Interviewer: How does a binder grip a site that combines oily and aromatic side chains, scattered polar groups and a tail ending in two glycines, which offer only backbone? The target is the molybdopterin synthase sulfur carrier subunit from Alphaproteobacteria, and the binder is a nanobody, numbered sequentially along its chain.

Target: MRLLYFAWIRQQTGIGEEEVPLPTGISDVSGLIEWLRERDANFSTALEDISALRVAVNQEFATFDTKITDRDEVALFPPMTGG

Starting nanobody: EVQLVESGGGLVQPGGSLRLSCAASGRDVSPDFMAWYRQAPGKGRELVAGIFFNFPPLYADSVKGRFTISRDNAKNTLYLQMNSLRPEDTAVYYCAANYNKGYYIDFEDEGLFDYWGQGTLVTVSS

The two are predicted to dock like this:
């Protein structure tokens, strides 16, 4: 799957883009975020407060309950106007 | 050092078209958020259009259906296609960019954008 990180999230994680296999047993954005938080201290800090995050799946604005697959692109960014 | 350089402004008749370009240089990474603003004589600067990555653009109501914002990330260039131009579109047009900052993104907040071009003049007149 393709992961994208924008704005302060990119700065905190140190990366803007990556490709990783979707872990077995993870089927929604919420589960993906939990897995990403356990990666290292930078990801734990960047993804700590879910209320400071918004998500898009395949370039469409989504929710944390949105189902995902290994073929999806998931973007994380701050709250925004027009979102 | 980041630099934004606008081009493509000029004099055009009502109903005409112009394409503005904004070349961004000074960093290897593309800015997450870019916008076109404009300032008519005697008025404040206002948002025309904004773009975040490849997501659907945002437009001011006064330009919807007439203007199209787009970007070419390989060339680090922002575009504004302006069609069906009117005298009230006469303004200096500014390119603006945010390089991966902000905890809340509001394209109408000029403070969101750290870098601004010098502007390109568009005059729509008979």
């Amino acid at each position: 799957m393709r992961l994208l990180y924008f704005a302060w999230i990119r700065q905190q994680t140190g990366i803007g883009e990556e490709e990783v296999p979707l872990p077995t047993g993870i089927s929604d954005v919420s589960g993906l975020i939990e897995w990403l938080r356990e990666r290292d201290a930078n990801f734990s800090t960047a993804l700590e407060d879910i209320s400071a995050l918004r998500v898009a799946v395949n370039q469409e604005f989504a929710t944390f309950d949105t189902k995902i697959t290994d073929r999806d692109e998931v973007a994380l960014f701050p709250p925004m106007t027009g979102g | 050092e980041v630099q934004l350089v606008e081009s493509g402004g000029g004099l055009v008749q009502p109903g005409g078209s112009l394409r503005l370009s904004c070349a961004a240089s000074g960093r290897d990474v593309s800015p997450d958020f870019m916008a076109w603003y404009r300032q008519a004589p005697g008025k404040g600067r206002e948002l025309v259009a904004g773009i975040f990555f490849n997501f659907p653009p945002l437009y001011a109501d006064s330009v919807k259906g007439r203007f199209t914002i787009s970007r070419d990330n390989a060339k680090n260039t922002l575009y504004l296609q302006m069609n069906s131009l009117r005298p009230e579109d006469t303004a200096v047009y500014y390119c603006a960019a945010n390089y991966n900052k902000g905890y809340y993104i509001d394209f109408e907040d000029e403070g969101l954008f750290d870098y601004w071009g010098q502007g390109t003049l568009v005059t729509v007149s008979s």

Designer: All structures and binding effects here are predictions and may be mistaken. At the start, the binder's CDR2 lays F52, F53 and F55 against a strand surface that includes target L4, F6 and F77. In CDR1, D32 forms a salt bridge with target R10. CDR3 reaches the helix at target W8 and makes backbone hydrogen bonds with the tail.

Interviewer: What do Y99W, K101R and Y104F do in CDR3?

Designer: Predicted binding is about the same, so the start remains the incumbent, the design to beat. Position 99 has no steady contact with either side chain, and 101 only grazes the target. F104 keeps the tyrosine's contact with target P79 and adds T81, suggesting the hydroxyl is dispensable here.

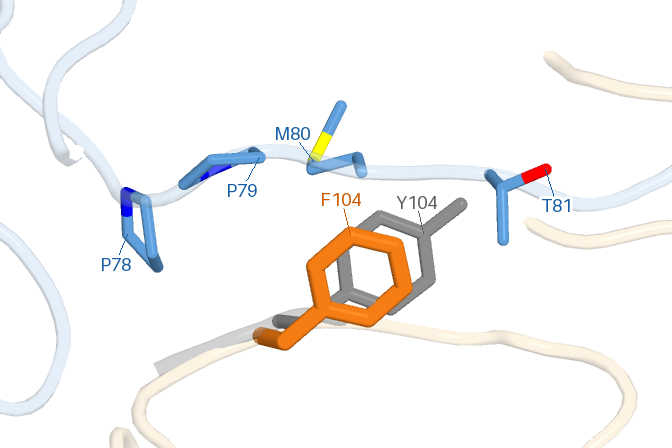
Y104F beside target P79 and T81, with the old side chain gray, the new one orange and target residues blue. Each close-up shows one of several predicted models, with close polar atoms joined by dashes; the description keeps to bonds found in a majority of the models.

Interviewer: And N54S, F55M and I105F?

Designer: The modelled interaction is essentially unchanged, and none is kept. S54 settles against target Q59, while M55 gives up target A75 and F77 and gains E60. F105 loses the isoleucine's packing with target P78 and M80 but preserves the backbone hydrogen bonds to P79 and T81.

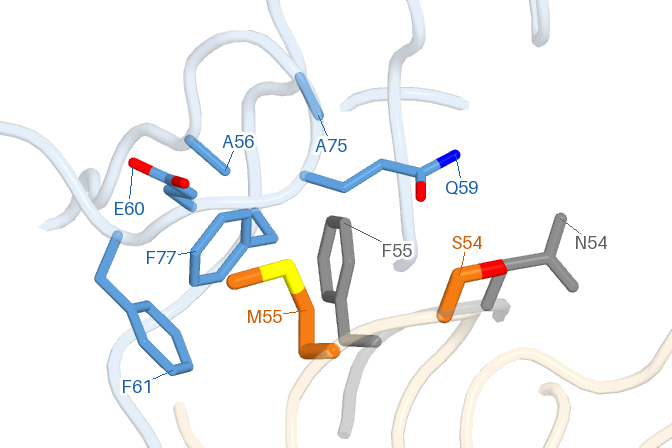
F55M and N54S near target A56, Q59, E60 and F61.

Interviewer: What about F53M alone?

Designer: Predicted binding is weaker. F53 rests against target L4 and F6, and a flexible methionine may cover them less well than a flat ring. That is an inference, since the variant cannot be placed reliably on the target.

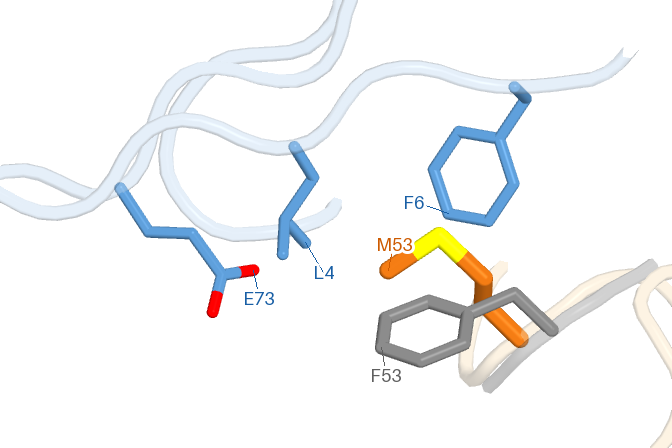
F53M near target L4, F6 and E73.

Interviewer: How does the variant with F55V, N100E and I105Y fare?

Designer: It is predicted to bind more weakly. It alters the ring against target F61 and F77, the asparagine hydrogen-bonded to target R10, and the isoleucine on the tail. With no dependable structure, the loss cannot be assigned among them.

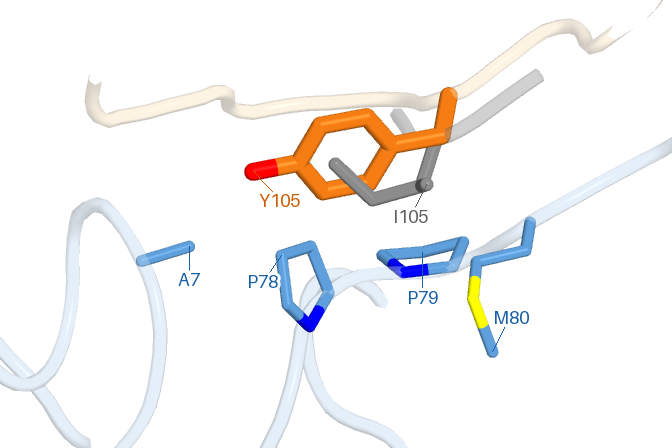
I105Y near target A7, P78, P79 and M80.

Interviewer: What happens with F53Y, Y103R and D106Y?

Designer: Predicted binding is stronger, and this variant becomes the incumbent. Y53 keeps target L4 and F6, adds Q59 and A75, and hydrogen-bonds to E73, which phenylalanine's side chain cannot do. R103 still lies against target W8, and Y106 makes fuller contact with target T81. Binder N54 also gains a hydrogen bond to target Q59. Any of the three substitutions could contribute.

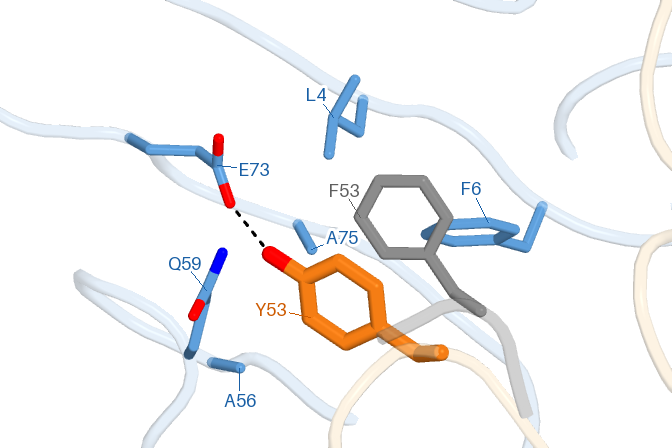
F53Y among target L4, F6, Q59, E73 and A75.

Interviewer: From there, what do Y53M, F55M and N100F give?

Designer: The modelled interaction gets much weaker, and the binding geometry is uncertain. Two CDR2 rings and the hydroxyl that reaches target E73 disappear, while a bulky ring replaces the asparagine beside target R10. M55 appears in an earlier neutral variant, so it is not necessarily the cause.

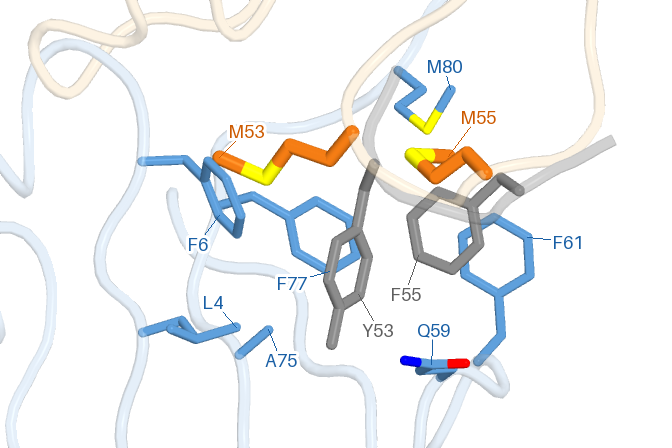
F55M and Y53M laid onto the earlier design's pose, near target L4, F6, F61 and F77.

Interviewer: And F55I, N100E and G102E?

Designer: That set is computed to be strongly unfavorable, with no trustworthy pose. Isoleucine may fit poorly where F55 meets target A56, F61, F77 and M80. Glutamate also brings charge and bulk to position 102, where glycine just brushes target A7, W8 and P78.

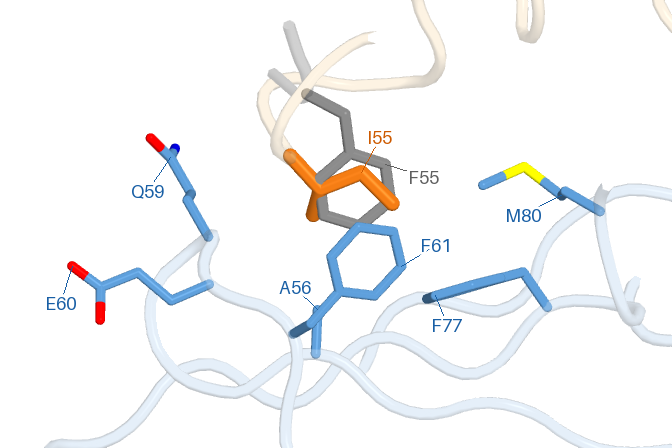
F55I near target A56, F61, F77 and M80.

Interviewer: What of F55D, R103G and Y106D?

Designer: Predicted binding is far weaker. The new contacts are unresolved, but burying aspartate in a hydrophobic patch is usually costly. Glycine also removes the side chain lying against target W8, and position 106 loses its ring beside target T81.

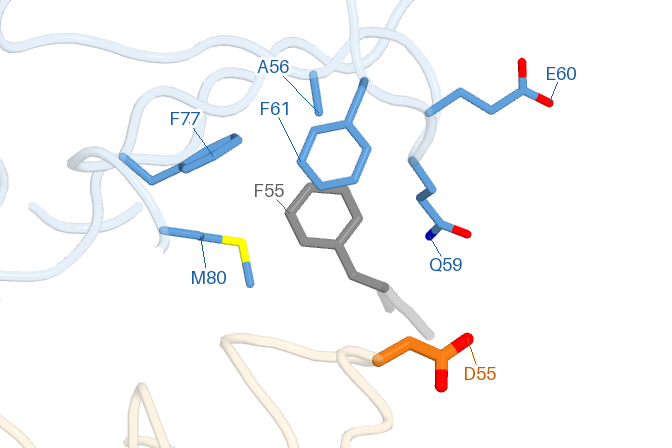
F55D laid onto the earlier design's pose, near target A56, F61, F77 and M80.

Interviewer: How about F55L, Y104V and E108S?

Designer: They are predicted to destabilize the complex greatly, leaving its arrangement unclear. E108 has no steady contact in the incumbent, so suspicion falls more on the lost rings, F55 in the hydrophobic patch and Y104 against target P79.

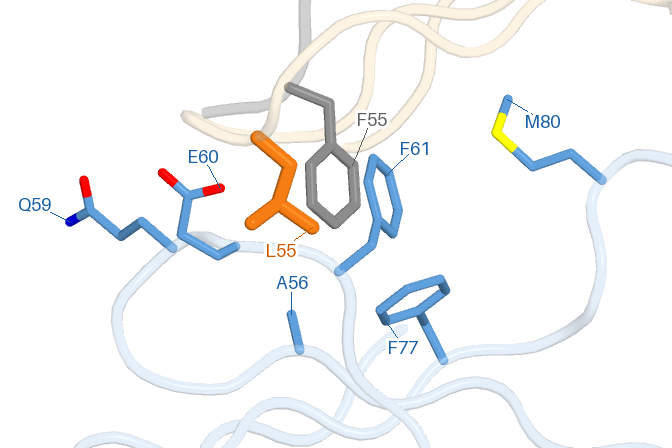
F55L near target A56, F61, F77 and M80.

Interviewer: What does F52L do by itself?

Designer: This variant is predicted to bind much more weakly. F52 touches target F6, F77 and M80, and the smaller leucine may underfill that space in this version of the loop, though no reliable structure confirms it.

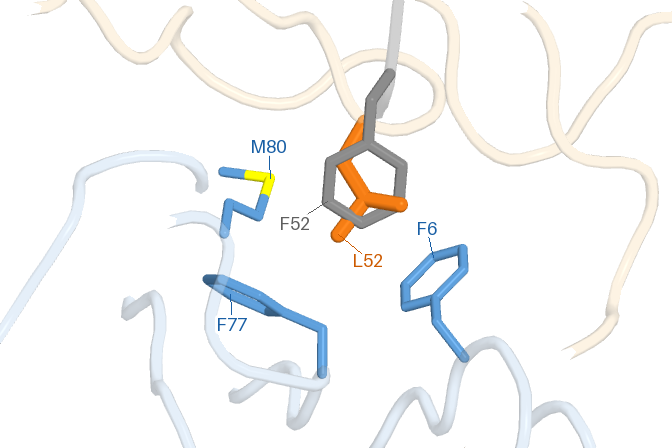
F52L beside target F6, F77 and M80.

Interviewer: And V29R, in CDR1?

Designer: It is computed to be highly unfavorable on this incumbent. V29 lies against target R10, so repulsion between two arginines is conceivable in this setting, but without a settled pose the explanation stays open.

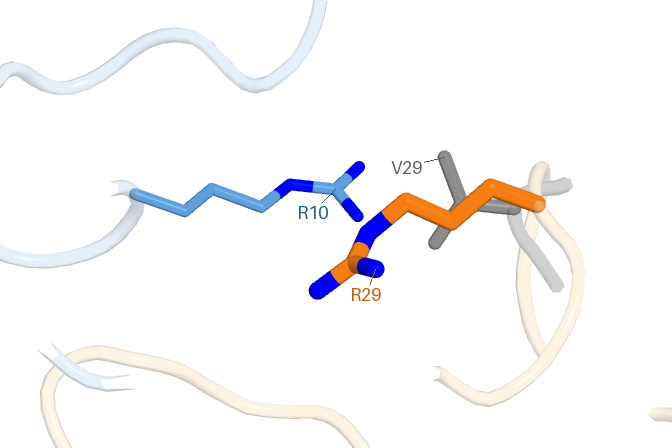
V29R laid onto the earlier design's pose, beside target R10.

Interviewer: What comes of F55W?

Designer: Much weaker predicted binding, with no clear placement. Tryptophan is aromatic too, so aromatic character alone seems insufficient. Its larger double ring may not fit where phenylalanine sits among target A56, F61, F77 and M80.

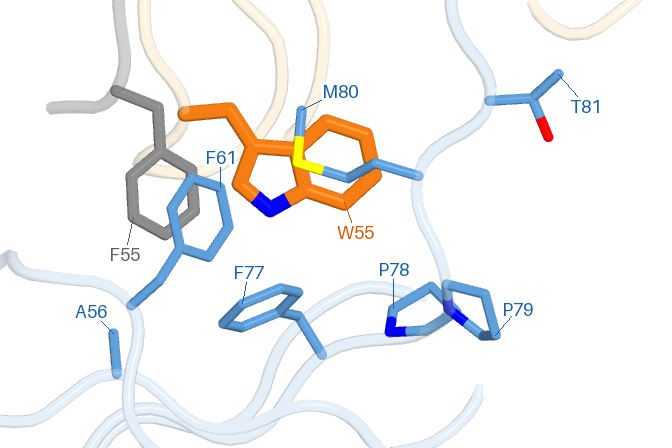
F55W laid onto the earlier design's pose, near target A56, F61, F77 and M80.

Interviewer: What about F52L, P56L and Y106D together?

Designer: The modelled interaction gets stronger, making this the incumbent. Binder P56 has no steady contact, whereas L56 reaches target E60, F61 and F77. L52 retains target F6, F77 and M80, and D106 still touches target T81, although Y53 loses target L4, Q59 and the E73 hydrogen bond. Since F52L alone is computed to be very unfavorable, its companions evidently compensate, plausibly through the added hydrophobic surface of L56.

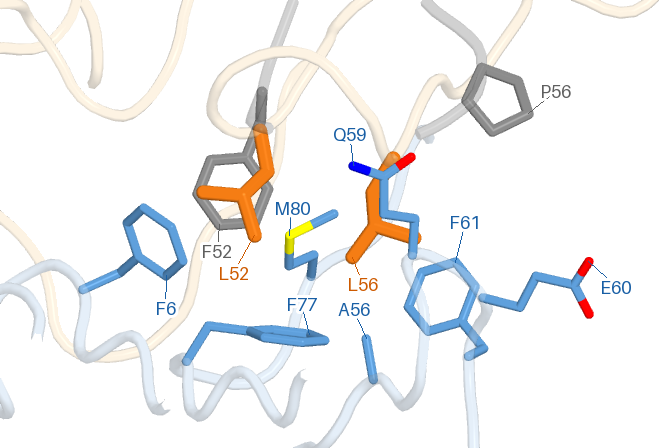
F52L and P56L among target F6, E60, F61, F77 and M80.

Interviewer: What does R103Y change?

Designer: Predicted binding stays level, and R103 is retained. Both residues lie against target W8, presumably because either a phenol ring or arginine's flat guanidinium group can cover an indole.

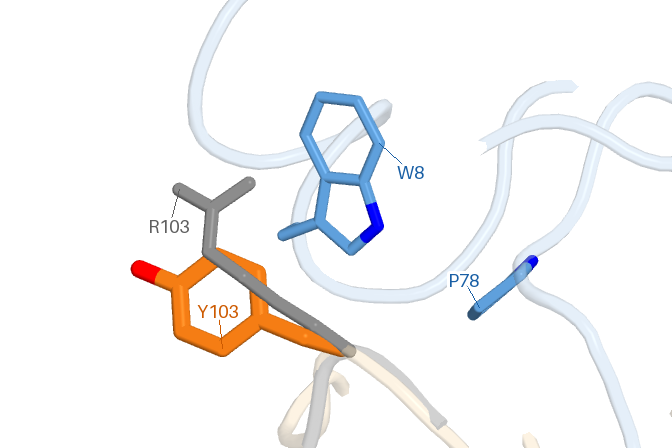
R103Y beside target W8 and P78.

Interviewer: And F33Y, G102A and Y104H?

Designer: They are predicted to destabilize the complex. In CDR1, Y33 keeps target M80 but loses A7 and P78. H104 keeps target P79 but loses T81, and A102 stays as marginal as glycine. Thinner packing along the tail may outweigh a new hydrogen bond from binder E108 to the backbone of target G83.

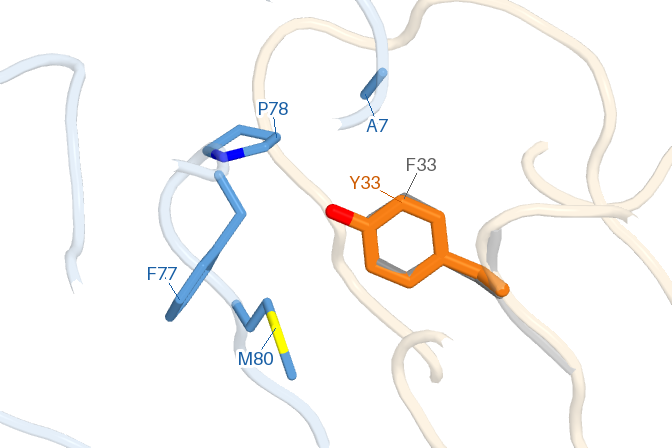
F33Y near target A7, P78 and M80.

Interviewer: How do F55Y, G102I and D106T compare?

Designer: Predicted binding is much weaker. Y55 keeps target F6 and Q59 but trades A75 for L4, I102 adds bulk without gaining contact, and T106 only skims target T81. Binder D32, F33 and Y104 also lose packing, which suggests a wider disturbance of the fit.

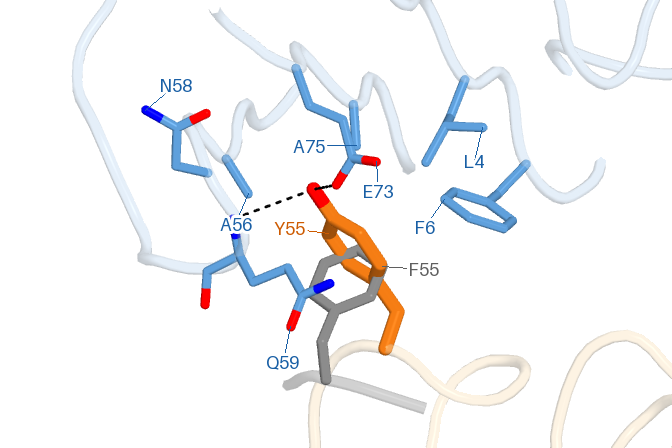
F55Y among target L4, F6, Q59 and A75.

Interviewer: What follows from L52N, Y53S and D106I?

Designer: The modelled interaction gets far weaker, and no convincing pose emerges. Small polar side chains at 52 and 53 probably cover target F6, F77 and M80 poorly. The effect of isoleucine beside target T81 cannot be separated out.

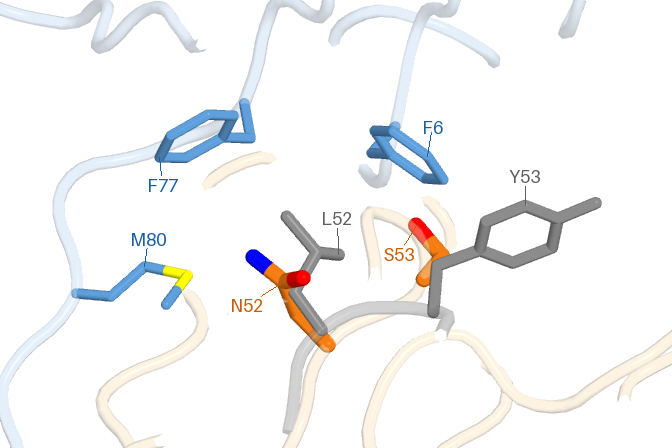
L52N and Y53S laid onto the earlier design's pose, near target F6, F77 and M80.

Interviewer: What does V29R do on the present incumbent?

Designer: The variant is predicted to bind more tightly and becomes the incumbent. Here V29 has no steady contact, while R29 reaches target R10 and lies against it despite their like charges. Arginines can stack, which may help. The same substitution has the opposite predicted effect on the previous incumbent, so the surrounding geometry probably decides, though the contacts do not fully explain the reversal.

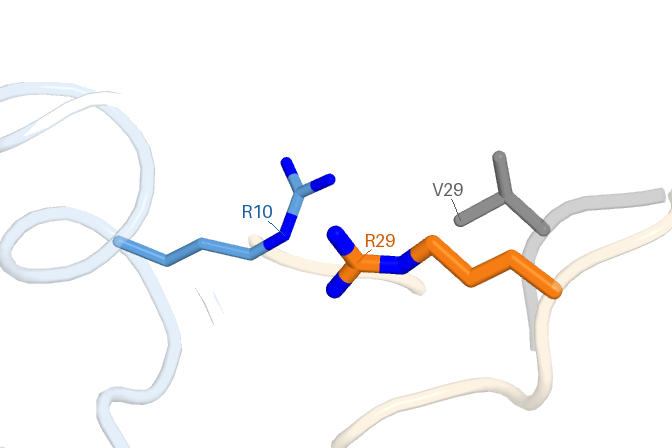
V29R beside target R10.

Interviewer: And Y53L, L56T and L58T?

Designer: That combination is computed to be strongly unfavorable and is dropped. L53 still meets target F6, but T56 keeps only target F61, losing E60, F77 and M80. T58 exchanges target M80 and T81 for G83. Binder F33 and L52 also lose target M80, so uncovering that methionine is a plausible cost.

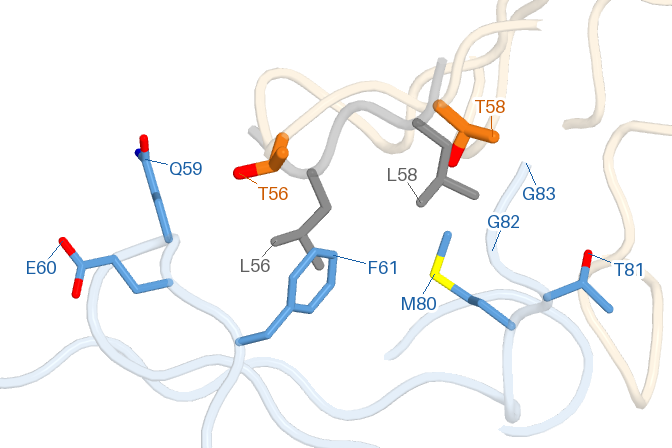
L56T and L58T near target E60, F61, M80, T81 and G83.

Interviewer: Which design ranks highest overall?

Designer: The incumbent carrying V29R, F52L, F53Y, P56L and Y103R, with position 106 back at aspartate. Its predicted binding is far stronger than the start's, and its interface is modelled with confidence.

Final nanobody: EVQLVESGGGLVQPGGSLRLSCAASGRDRSPDFMAWYRQAPGKGRELVAGILYNFLPLYADSVKGRFTISRDNAKNTLYLQMNSLRPEDTAVYYCAANYNKGRYIDFEDEGLFDYWGQGTLVTVSS

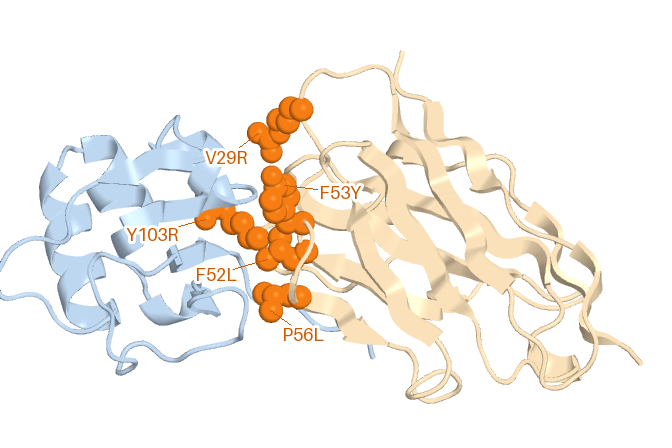
The whole final complex, with the target pale blue, the binder pale orange and side chains that differ from the start as orange spheres.

Interviewer: So what does this target want from a binder?

Designer: The predictions favor a hydrophobic CDR2 covering target F6, F61, F77 and M80. That means an aromatic ring at 53, phenylalanine at 55, and leucines at 56 and 58. Position 52 takes phenylalanine, or leucine in the company of L56 and D106. Along the target's tail, they favor packing from binder F33 and an aromatic residue at 104, plus backbone hydrogen bonds from I105 and F107. Target W8 accepts either arginine or tyrosine at binder position 103.

They disfavor variants that put small polar residues in place of those CDR2 hydrophobes, and tryptophan at 55, where methionine is the only replacement seen in a neutral variant. Every variant that enlarges G102 or replaces N100 also has weaker predicted binding, though always alongside other substitutions. Arginine at 29 is favored only in the later setting, so it needs judging together with the rest of the interface.